Client: What is the target?

Consultant: A MmcQ/YjbR family DNA-binding protein from Bacteroidales, or possibly one domain of it.

Client: Here is the target sequence: MDIEALRDYCLSKGLATECFPFDETTLVFKVGSKMFAWVDLENPEWVILKSDPDEAIDLRDRYADILPAYHMNKKHWIQVRLEGGVPARVLKELVDCSYRLVIAKMTRKERMSLFPDGKYF

And the starting nanobody: QVQLVESGGGLVQAGGSLRLSCTASGRSISTFNMAWFRQAPGKERDRVSAITKEDDIPWYHDSVKGRFTISRDNAKNTVYLQMNSLKPEDTAVYYCAATTSDDLRDEENYEYWGQGTQVTVSS

In silico complex, binder last:
Amino acid sequence: MDIEALRDYCLSKGLATECFPFDETTLVFKVGSKMFAWVDLENPEWVILKSDPDEAIDLRDRYADILPAYHMNKKHWIQVRLEGGVPARVLKELVDCSYRLVIAKMTRKERMSLFPDGKYF
Amino acid sequence: QVQLVESGGGLVQAGGSLRLSCTASGRSISTFNMAWFRQAPGKERDRVSAITKEDDIPWYHDSVKGRFTISRDNAKNTVYLQMNSLKPEDTAVYYCAATTSDDLRDEENYEYWGQGTQVTVSS
């Protein structure tokens, strides 16, 4: 799965947008105010995703191409190599998990405003 | 009104470490994107690091990547900058700043500023 396919998949998530909040090379995907995926365009082989801490340990044990996200809170964030040993189906599942995790961390007010039916978890 | 107070600056030898703190009063720092800026004598003020308000996603200027770590403790209403492997080039006044803007790039977007803390790195 290449970076263009990843971008398209991230933007396919409900209410997902993209932006450059820090500089001209850090591409971020957001739902509401929450960032669920990002790529450093100067190191575009990796996507950074949120993960449950226990699941992150298991993922890093199973996949050589999944590492702790460098310069991040390592308990909650992983980096996944694009076009590597992680199948596209698994990468899409990891994006979905990150998306759901950041929505779960929203305030109830924000979550209800964005997803009144609760369907887009 | 929000007030930001920096502390932890000082004199340190090259290769040493310092931890800067920025404590806020008036409002919770959980509502702000936070950044550290620095200004060396005769230079413009540059953004060194930033951290997002909800997800604590950090950003670092290339000159400090791998050496500096930004963090937030909402319970203490404090943002930290851990500075390791300090170089004489890191000598500057360090400022803490806060913004509600989702664009953390422009200095003009930062609504609240501390008065700064001096960091001096001797060779």
């Amino acid at each position: 799965m290449d970076i263009e396919a990843l971008r398209d998949y991230c933007l396919s998530k409900g209410l997902a947008t993209e932006c450059f909040p820090f500089d001209e090379t850090t591409l971020v995907f957001k739902v509401g105010s929450k960032m669920f995926a990002w790529v450093d365009l100067e190191n575009p082989e990796w996507v950074i995703l949120k993960s449950d801490p226990d699941e992150a340990i298991d993922l890093r044990d199973r996949y050589a191409d999944i590492l702790p996200a460098y310069h991040m809170n390592k308990k909650h964030w992983i980096q996944v190599r694009l076009e590597g040993g992680v199948p596209a189906r698994v990468l899409k599942e990891l994006v979905d998990c990150s998306y759901r995790l950041v929505i779960a961390k929203m305030t109830r007010k924000e979550r209800m405003s964005l997803f009144p039916d609760g369907k887009y978890f | 009104q929000v007030q930001l107070v920096e502390s932890g600056g000082g004199l340190v030898q090259a290769g040493g470490s310092l931890r800067l703190s920025c404590t806020a009063s008036g409002r919770s720092i959980s509502t702000f994107n936070m950044a550290w800026f620095r200004q060396a004598p005769g230079k413009e003020r540059d953004r060194v690091s930033a951290i997002t308000k909800e997800d604590d996603i950090p950003w670092y200027h290339d000159s400090v990547k791998g050496r500096f770590t930004i963090s937030r403790d909402n319970a203490k209403n404090t943002v930290y900058l851990q500075m390791n492997s300090l170089k004489p080039e890191d000598t500057a006044v360090y400022y803490c700043a806060a913004t509600t803007s989702d664009d953390l790039r422009d200095e003009e977007n930062y609504e609240y500023w501390g008065q700064g803390t001096q960091v001096t790195v001797s060779s």

Where does it sit?

Consultant: Its CDR2 and CDR3, with some framework help, meet the target's loop around P21, F22 and D23, the nearby K30, K34 and M35, and H71, M72 and W77. Numbering runs sequentially along each chain, with no antibody scheme. All structures and binding changes here are computed rather than measured.

Client: The binder's I57, in CDR2, rests on the target's M35, M72 and W77. Is the I57L variant a tighter or a looser binder?

Consultant: Far tighter, by prediction, and it becomes the best design so far. Leucine keeps the target's M35 and M72 and trades W77 for F22 and W38, while the binder's A50 also reaches F22. Branching farther from the backbone probably suits this hydrophobic pocket.

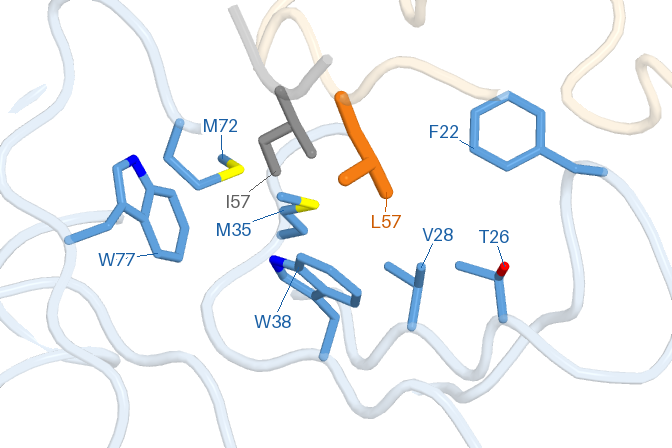
I57L among the target's F22, M35, W38, M72 and W77, with the old side chain gray, the new one orange and target residues blue. Here and below, any dashes link polar atoms that lie close in one sampled model; the description keeps to bonds found in a majority of the models.

Client: In CDR3, D103 grazes the target's P21, and R105 lies against its F22 and D23. How do D103T and R105G together affect the bound state?

Consultant: It is predicted to be destabilised, so both are dropped. Threonine skims the target's F20 and P21, glycine makes a backbone hydrogen bond with F22, and the binder's D102 loses its salt bridge to the target's K30. Losing arginine's packing may matter, but neither edit is isolated.

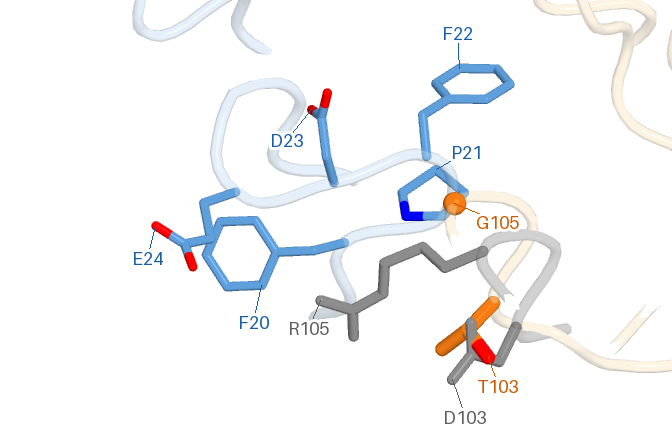
D103T and R105G beside the target's F20, P21, F22 and D23.

Client: In CDR2, T52 touches the target's F22, while D56 has no steady partner. Is T52S with D56S likely to strengthen binding?

Consultant: No, the pair is predicted to weaken it. The binder's S52 hardly reaches F22, and its S56 only brushes the target's H71. Threonine's methyl group may be missed, though either edit could be responsible.

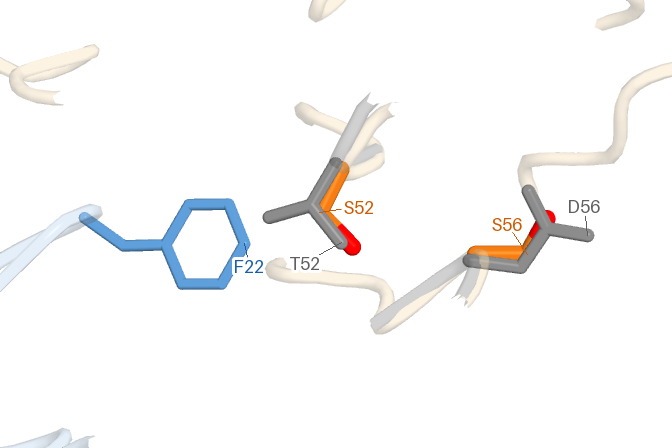
T52S and D56S with the target's F22.

Client: CDR2's E54 hydrogen-bonds to the target's S33 and forms a salt bridge with its K34. Does E54L bind more tightly than the best design so far?

Consultant: No, about as tightly in the prediction, and it is not kept. Leucine simply leans on S33. The polar links appear dispensable, perhaps because water competes for them.

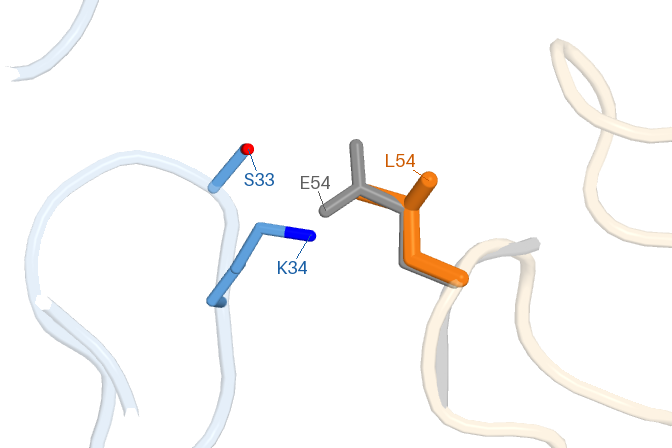
E54L next to the target's S33 and K34.

Client: CDR3's D102 has that salt bridge to the target's K30. Evaluate D102Q: better binder, worse, or equivalent?

Consultant: Equivalent, as modelled, so aspartate stays. Glutamine hydrogen-bonds to K30 instead, which suggests that a negative charge is not essential here.

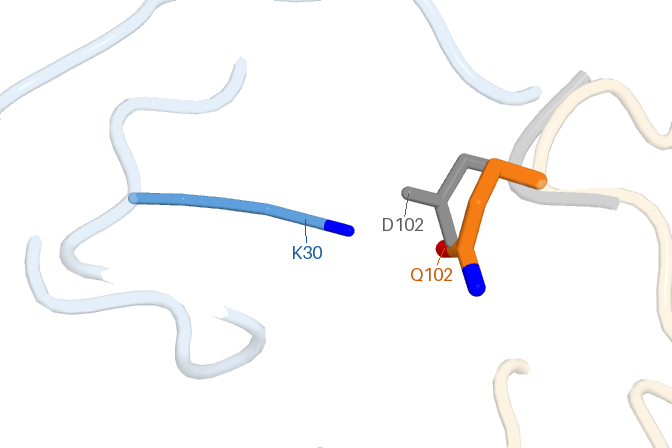
D102Q with the target's K30.

Client: E54 still engages the target's S33 and K34, and D103 grazes its P21. Would E54D with D103Q mature affinity?

Consultant: Yes, predicted affinity improves, and this becomes the best design so far. The binder's D54 makes a backbone hydrogen bond with K34, and its Q103 skims the target's F20 and P21. Its K65 gains a salt bridge to the target's E42, while D102 loses the one to K30. Neither edit can take the credit alone.

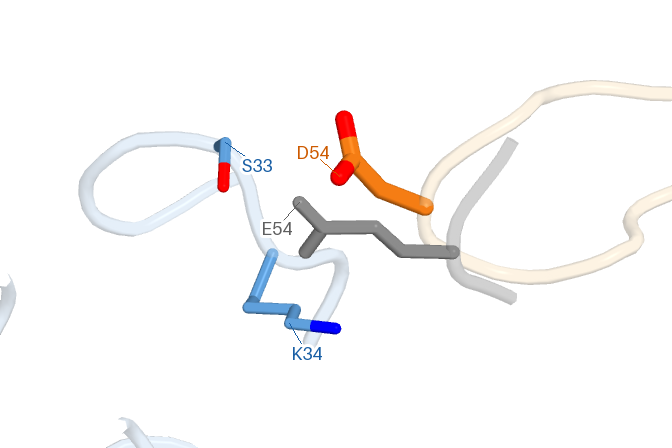
E54D near the target's S33 and K34.

Client: The binder's W59, in CDR2, sits against the target's F22 and hydrogen-bonds to its D23. Tighter or looser with W59F?

Consultant: Looser, by prediction, so tryptophan stays. Phenylalanine contacts the target's F22 and T26 but has no donor for D23, a plausible cost. The binder's A50 also loses F22, and its D55 shifts from the target's M35 to W77.

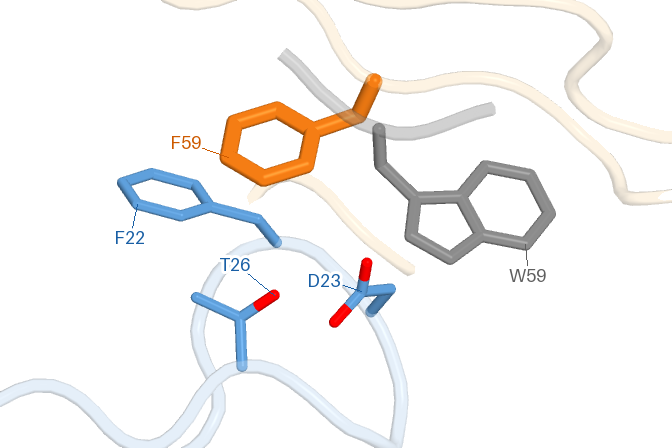
W59F with the target's F22, D23 and T26.

Client: What does W59Y, replacing that same partner of F22 and D23, do to the bound state?

Consultant: It is strongly destabilised in the model. Tyrosine keeps F22, but its hydroxyl does not recover the bond to D23. Tryptophan's broad ring and NH position probably suit this spot, though the contacts don't explain why tyrosine loses more than phenylalanine.

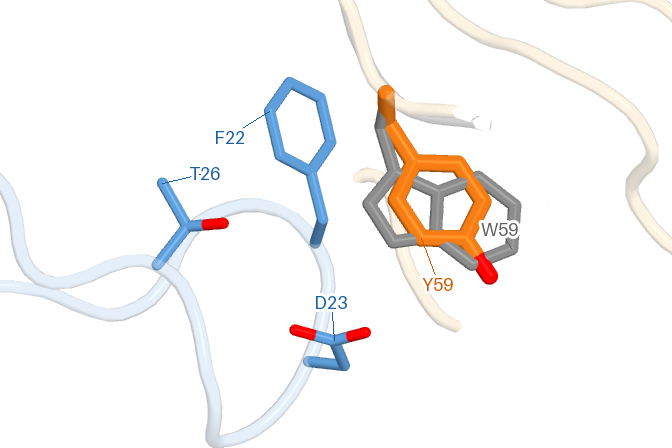
W59Y with the target's F22, D23 and T26.

Client: CDR3's R105 lies along the target's F22 and D23. Is R105Y likely to strengthen binding?

Consultant: No, it is expected to weaken it greatly. The nanobody takes a different pose, with tyrosine against the target's P21, F22, V28, K30 and M35. A rigid ring may not fit the original arrangement as flexible arginine does, and the new contacts evidently do not compensate.

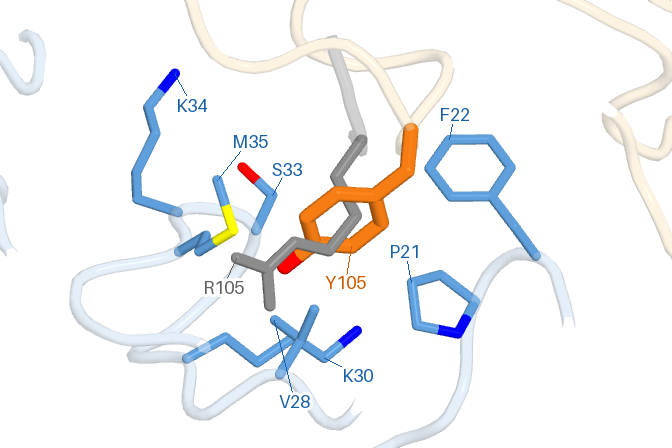
R105Y near the target's P21, F22, V28, K30 and M35, with the old binder laid onto the new pose.

Client: L104, also in CDR3, touches the target's F22 and shares a backbone hydrogen bond with its P21. Does L104V bind more tightly?

Consultant: No, far less tightly by prediction. Valine touches both residues, but the backbone bond disappears, and a new salt bridge from the binder's R105 to the target's E24 does not rescue it. A shorter side chain, branched near the backbone, may sit poorly against this loop.

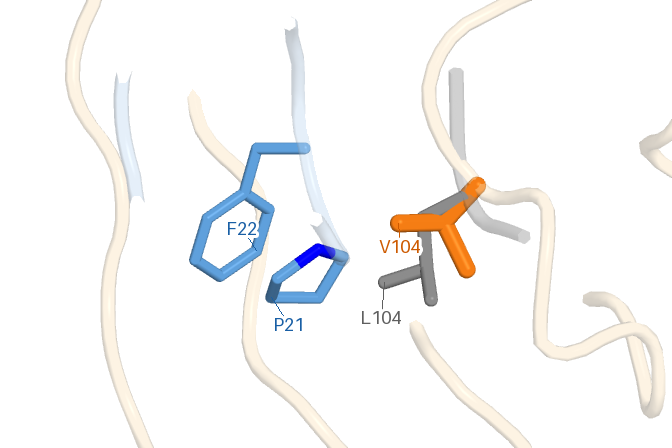
L104V against the target's P21 and F22.

Client: In CDR2, A50 touches the target's F22, while D55 lies against its M35 and hydrogen-bonds to that residue's backbone. How do you rate A50G with D55M?

Consultant: A much worse binder, as computed. No reliable pose emerges, so there are no new contacts to interpret. Glycine removes a methyl group and methionine cannot hydrogen-bond like aspartate, but their effects can't be separated.

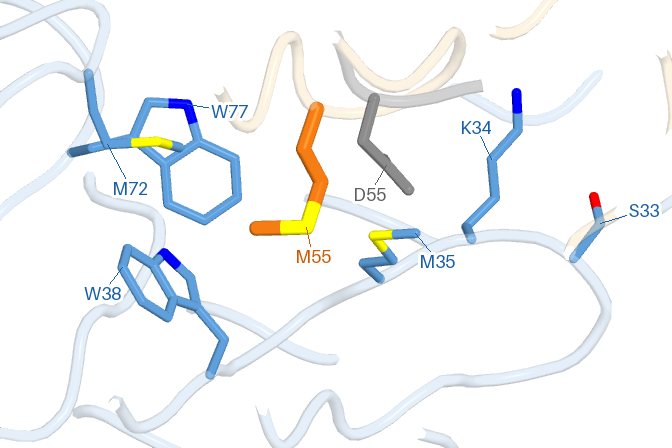
D55M with the target's K34, M35 and W77.

Client: The binder's L57 nestles among the target's F22, M35, W38 and M72. Would L57H mature affinity?

Consultant: No, predicted affinity erodes sharply, and the nanobody cannot be placed with confidence. A polar ring is probably a poor match for that greasy pocket.

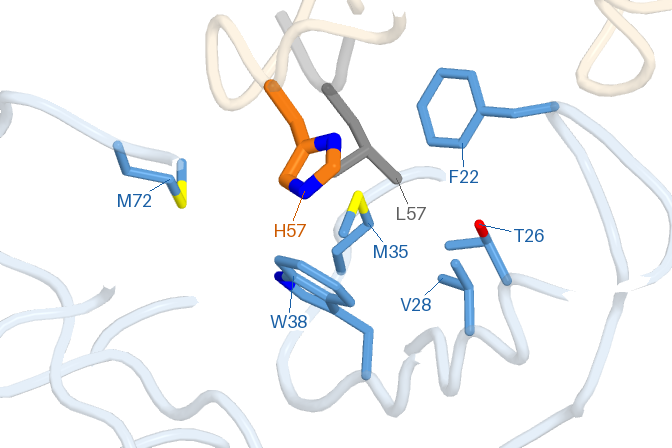
L57H with the target's F22, M35, W38 and M72.

Client: The binder's T52 touches the target's F22, and its D102 now only brushes P21. Is T52S with D102L tighter or looser?

Consultant: Much looser, in the prediction. Serine again hardly reaches F22, and leucine merely grazes P21. Both variants containing T52S lose ground, which casts suspicion on it without isolating it.

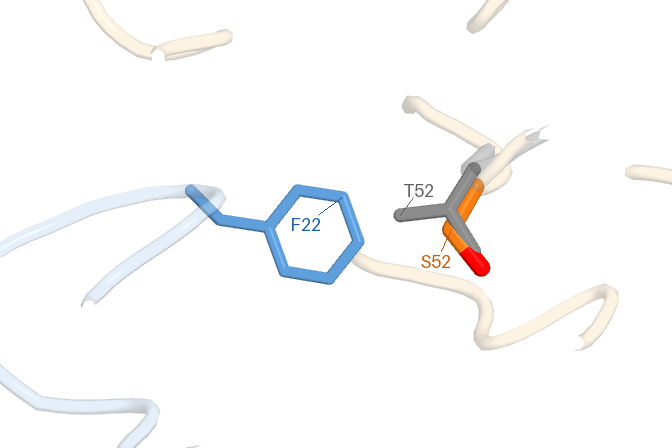
T52S beside the target's F22.

Client: With D102 still making only that light contact with P21, how does D102W affect the bound state?

Consultant: It is predicted to be stabilised, making this the best design so far. Tryptophan lies against the target's C19, P21 and K30 and hydrogen-bonds to the backbone of its S33. The binder's K53 also bonds to S33, and its D55 trades the M35 backbone bond for a salt bridge to the target's K50 and contact with W77. The K65 bridge goes. The large ring probably covers surface that smaller residues leave unused.

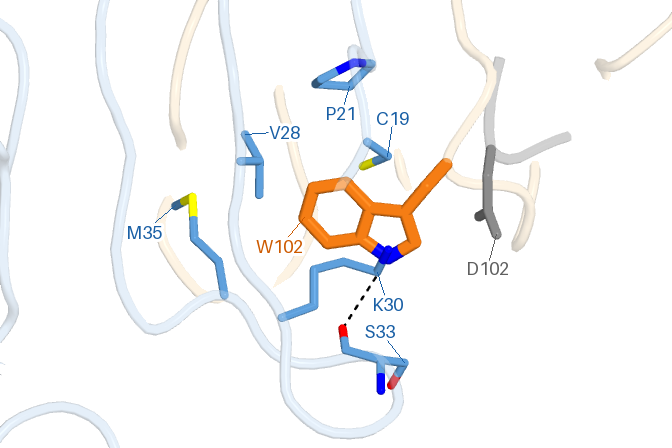
D102W among the target's C19, P21, K30 and S33.

Client: Back to the binder's L57, between the target's F22, M35, W38 and M72. Is L57W likely to strengthen binding?

Consultant: No, a large predicted loss. Tryptophan keeps those partners and adds the target's T26 and V28, but the binder's W102 loses C19 and P21, and its K53 loses S33. Overfilling the pocket seems to disturb contacts elsewhere.

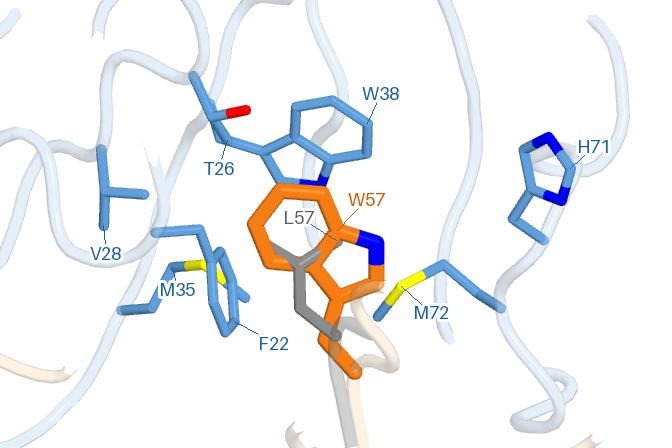
L57W among the target's F22, T26, V28, M35, W38 and M72.

Client: L57 fills that pocket, and the binder's W102 covers the target's C19, P21 and K30 and bonds to S33. Does L57I with W102E bind more tightly?

Consultant: No, far less tightly as modelled, and the pose shifts. Isoleucine keeps the pocket contacts and adds the target's W77, while glutamate forms a salt bridge with K30 and touches S33. The binder's A50 loses F22. Both edits remove residues that helped individually, so both may contribute.

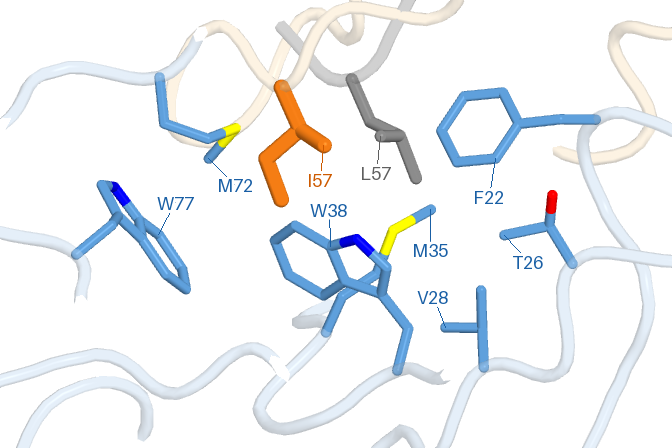
L57I with the target's F22, M35, W38, M72 and W77.

Client: With W102 in place, the binder's L104 touches the target's P21 and F22 and keeps its backbone bond to P21. Is L104V better, worse or equivalent here?

Consultant: Worse, by prediction. This time valine retains both contacts and the bond, so losing that bond cannot be the whole explanation for the earlier result. Leucine's shape probably fits better, though the contacts don't show how.

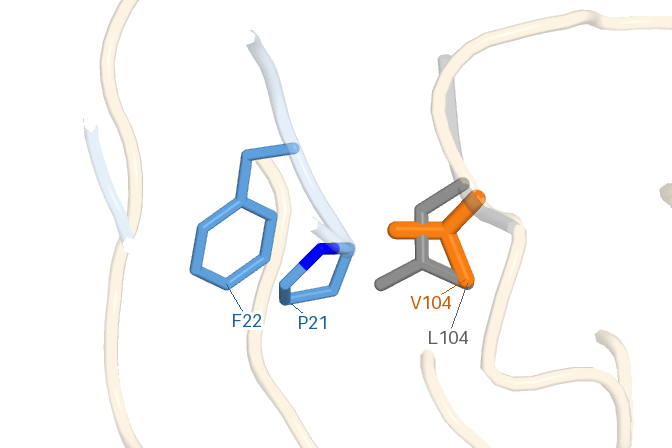
L104V beside the target's P21 and F22.

Client: Would L57V, replacing the leucine among the target's F22, M35, W38 and M72, mature affinity?

Consultant: No, computed affinity falls steeply, with no dependable pose. Valine branches near the backbone like isoleucine and is shorter, so it probably underfills the pocket.

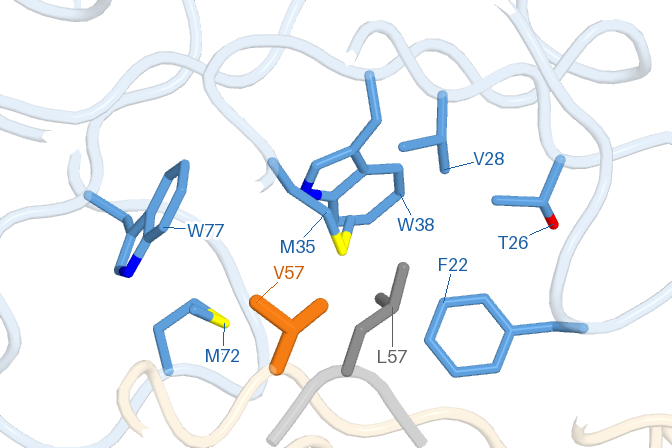
L57V with the target's F22, M35, W38 and M72.

Client: Which design is best overall?

Consultant: The one carrying I57L, E54D, D103Q and D102W. It is predicted to bind far better than the start, with a confidently modelled interface.

Its sequence is: QVQLVESGGGLVQAGGSLRLSCTASGRSISTFNMAWFRQAPGKERDRVSAITKDDDLPWYHDSVKGRFTISRDNAKNTVYLQMNSLKPEDTAVYYCAATTSWQLRDEENYEYWGQGTQVTVSS

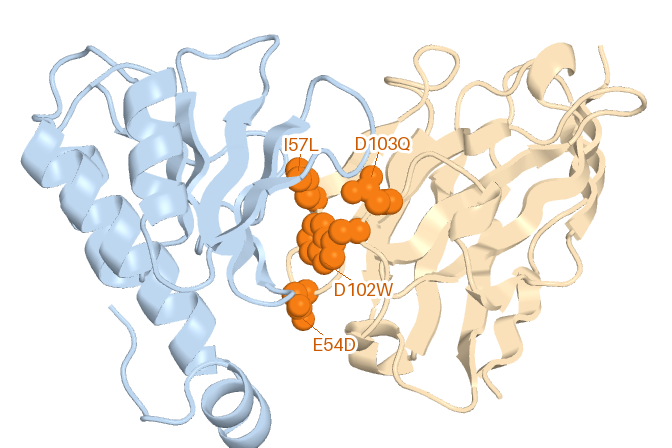
The whole final complex, with the target pale blue, the binder pale orange and side chains that differ from the start as orange spheres.

Client: What does this target want from a binder?

Consultant: The predictions favor close hydrophobic packing around the target's F22. The binder's A50, T52, L57, W59 and L104 all touch it, and R47 hydrogen-bonds to its backbone. Binder position 57 prefers leucine for the pocket formed with M35, W38 and M72. Position 59 prefers tryptophan, bonding to the target's D23, and position 104 prefers leucine against P21. At 102, tryptophan does best, covering the target's C19, P21 and K30 and bonding to S33.

Charge pairing looks less decisive, since neutral replacements at binder positions 54 and 102 leave predicted binding about level. Keeping A50, T52 and D55 is prudent, although their edits come only in pairs. The predictions argue against smaller, bulkier, polar or beta-branched residues at 57, smaller aromatics at 59, valine at 104 and tyrosine in place of R105.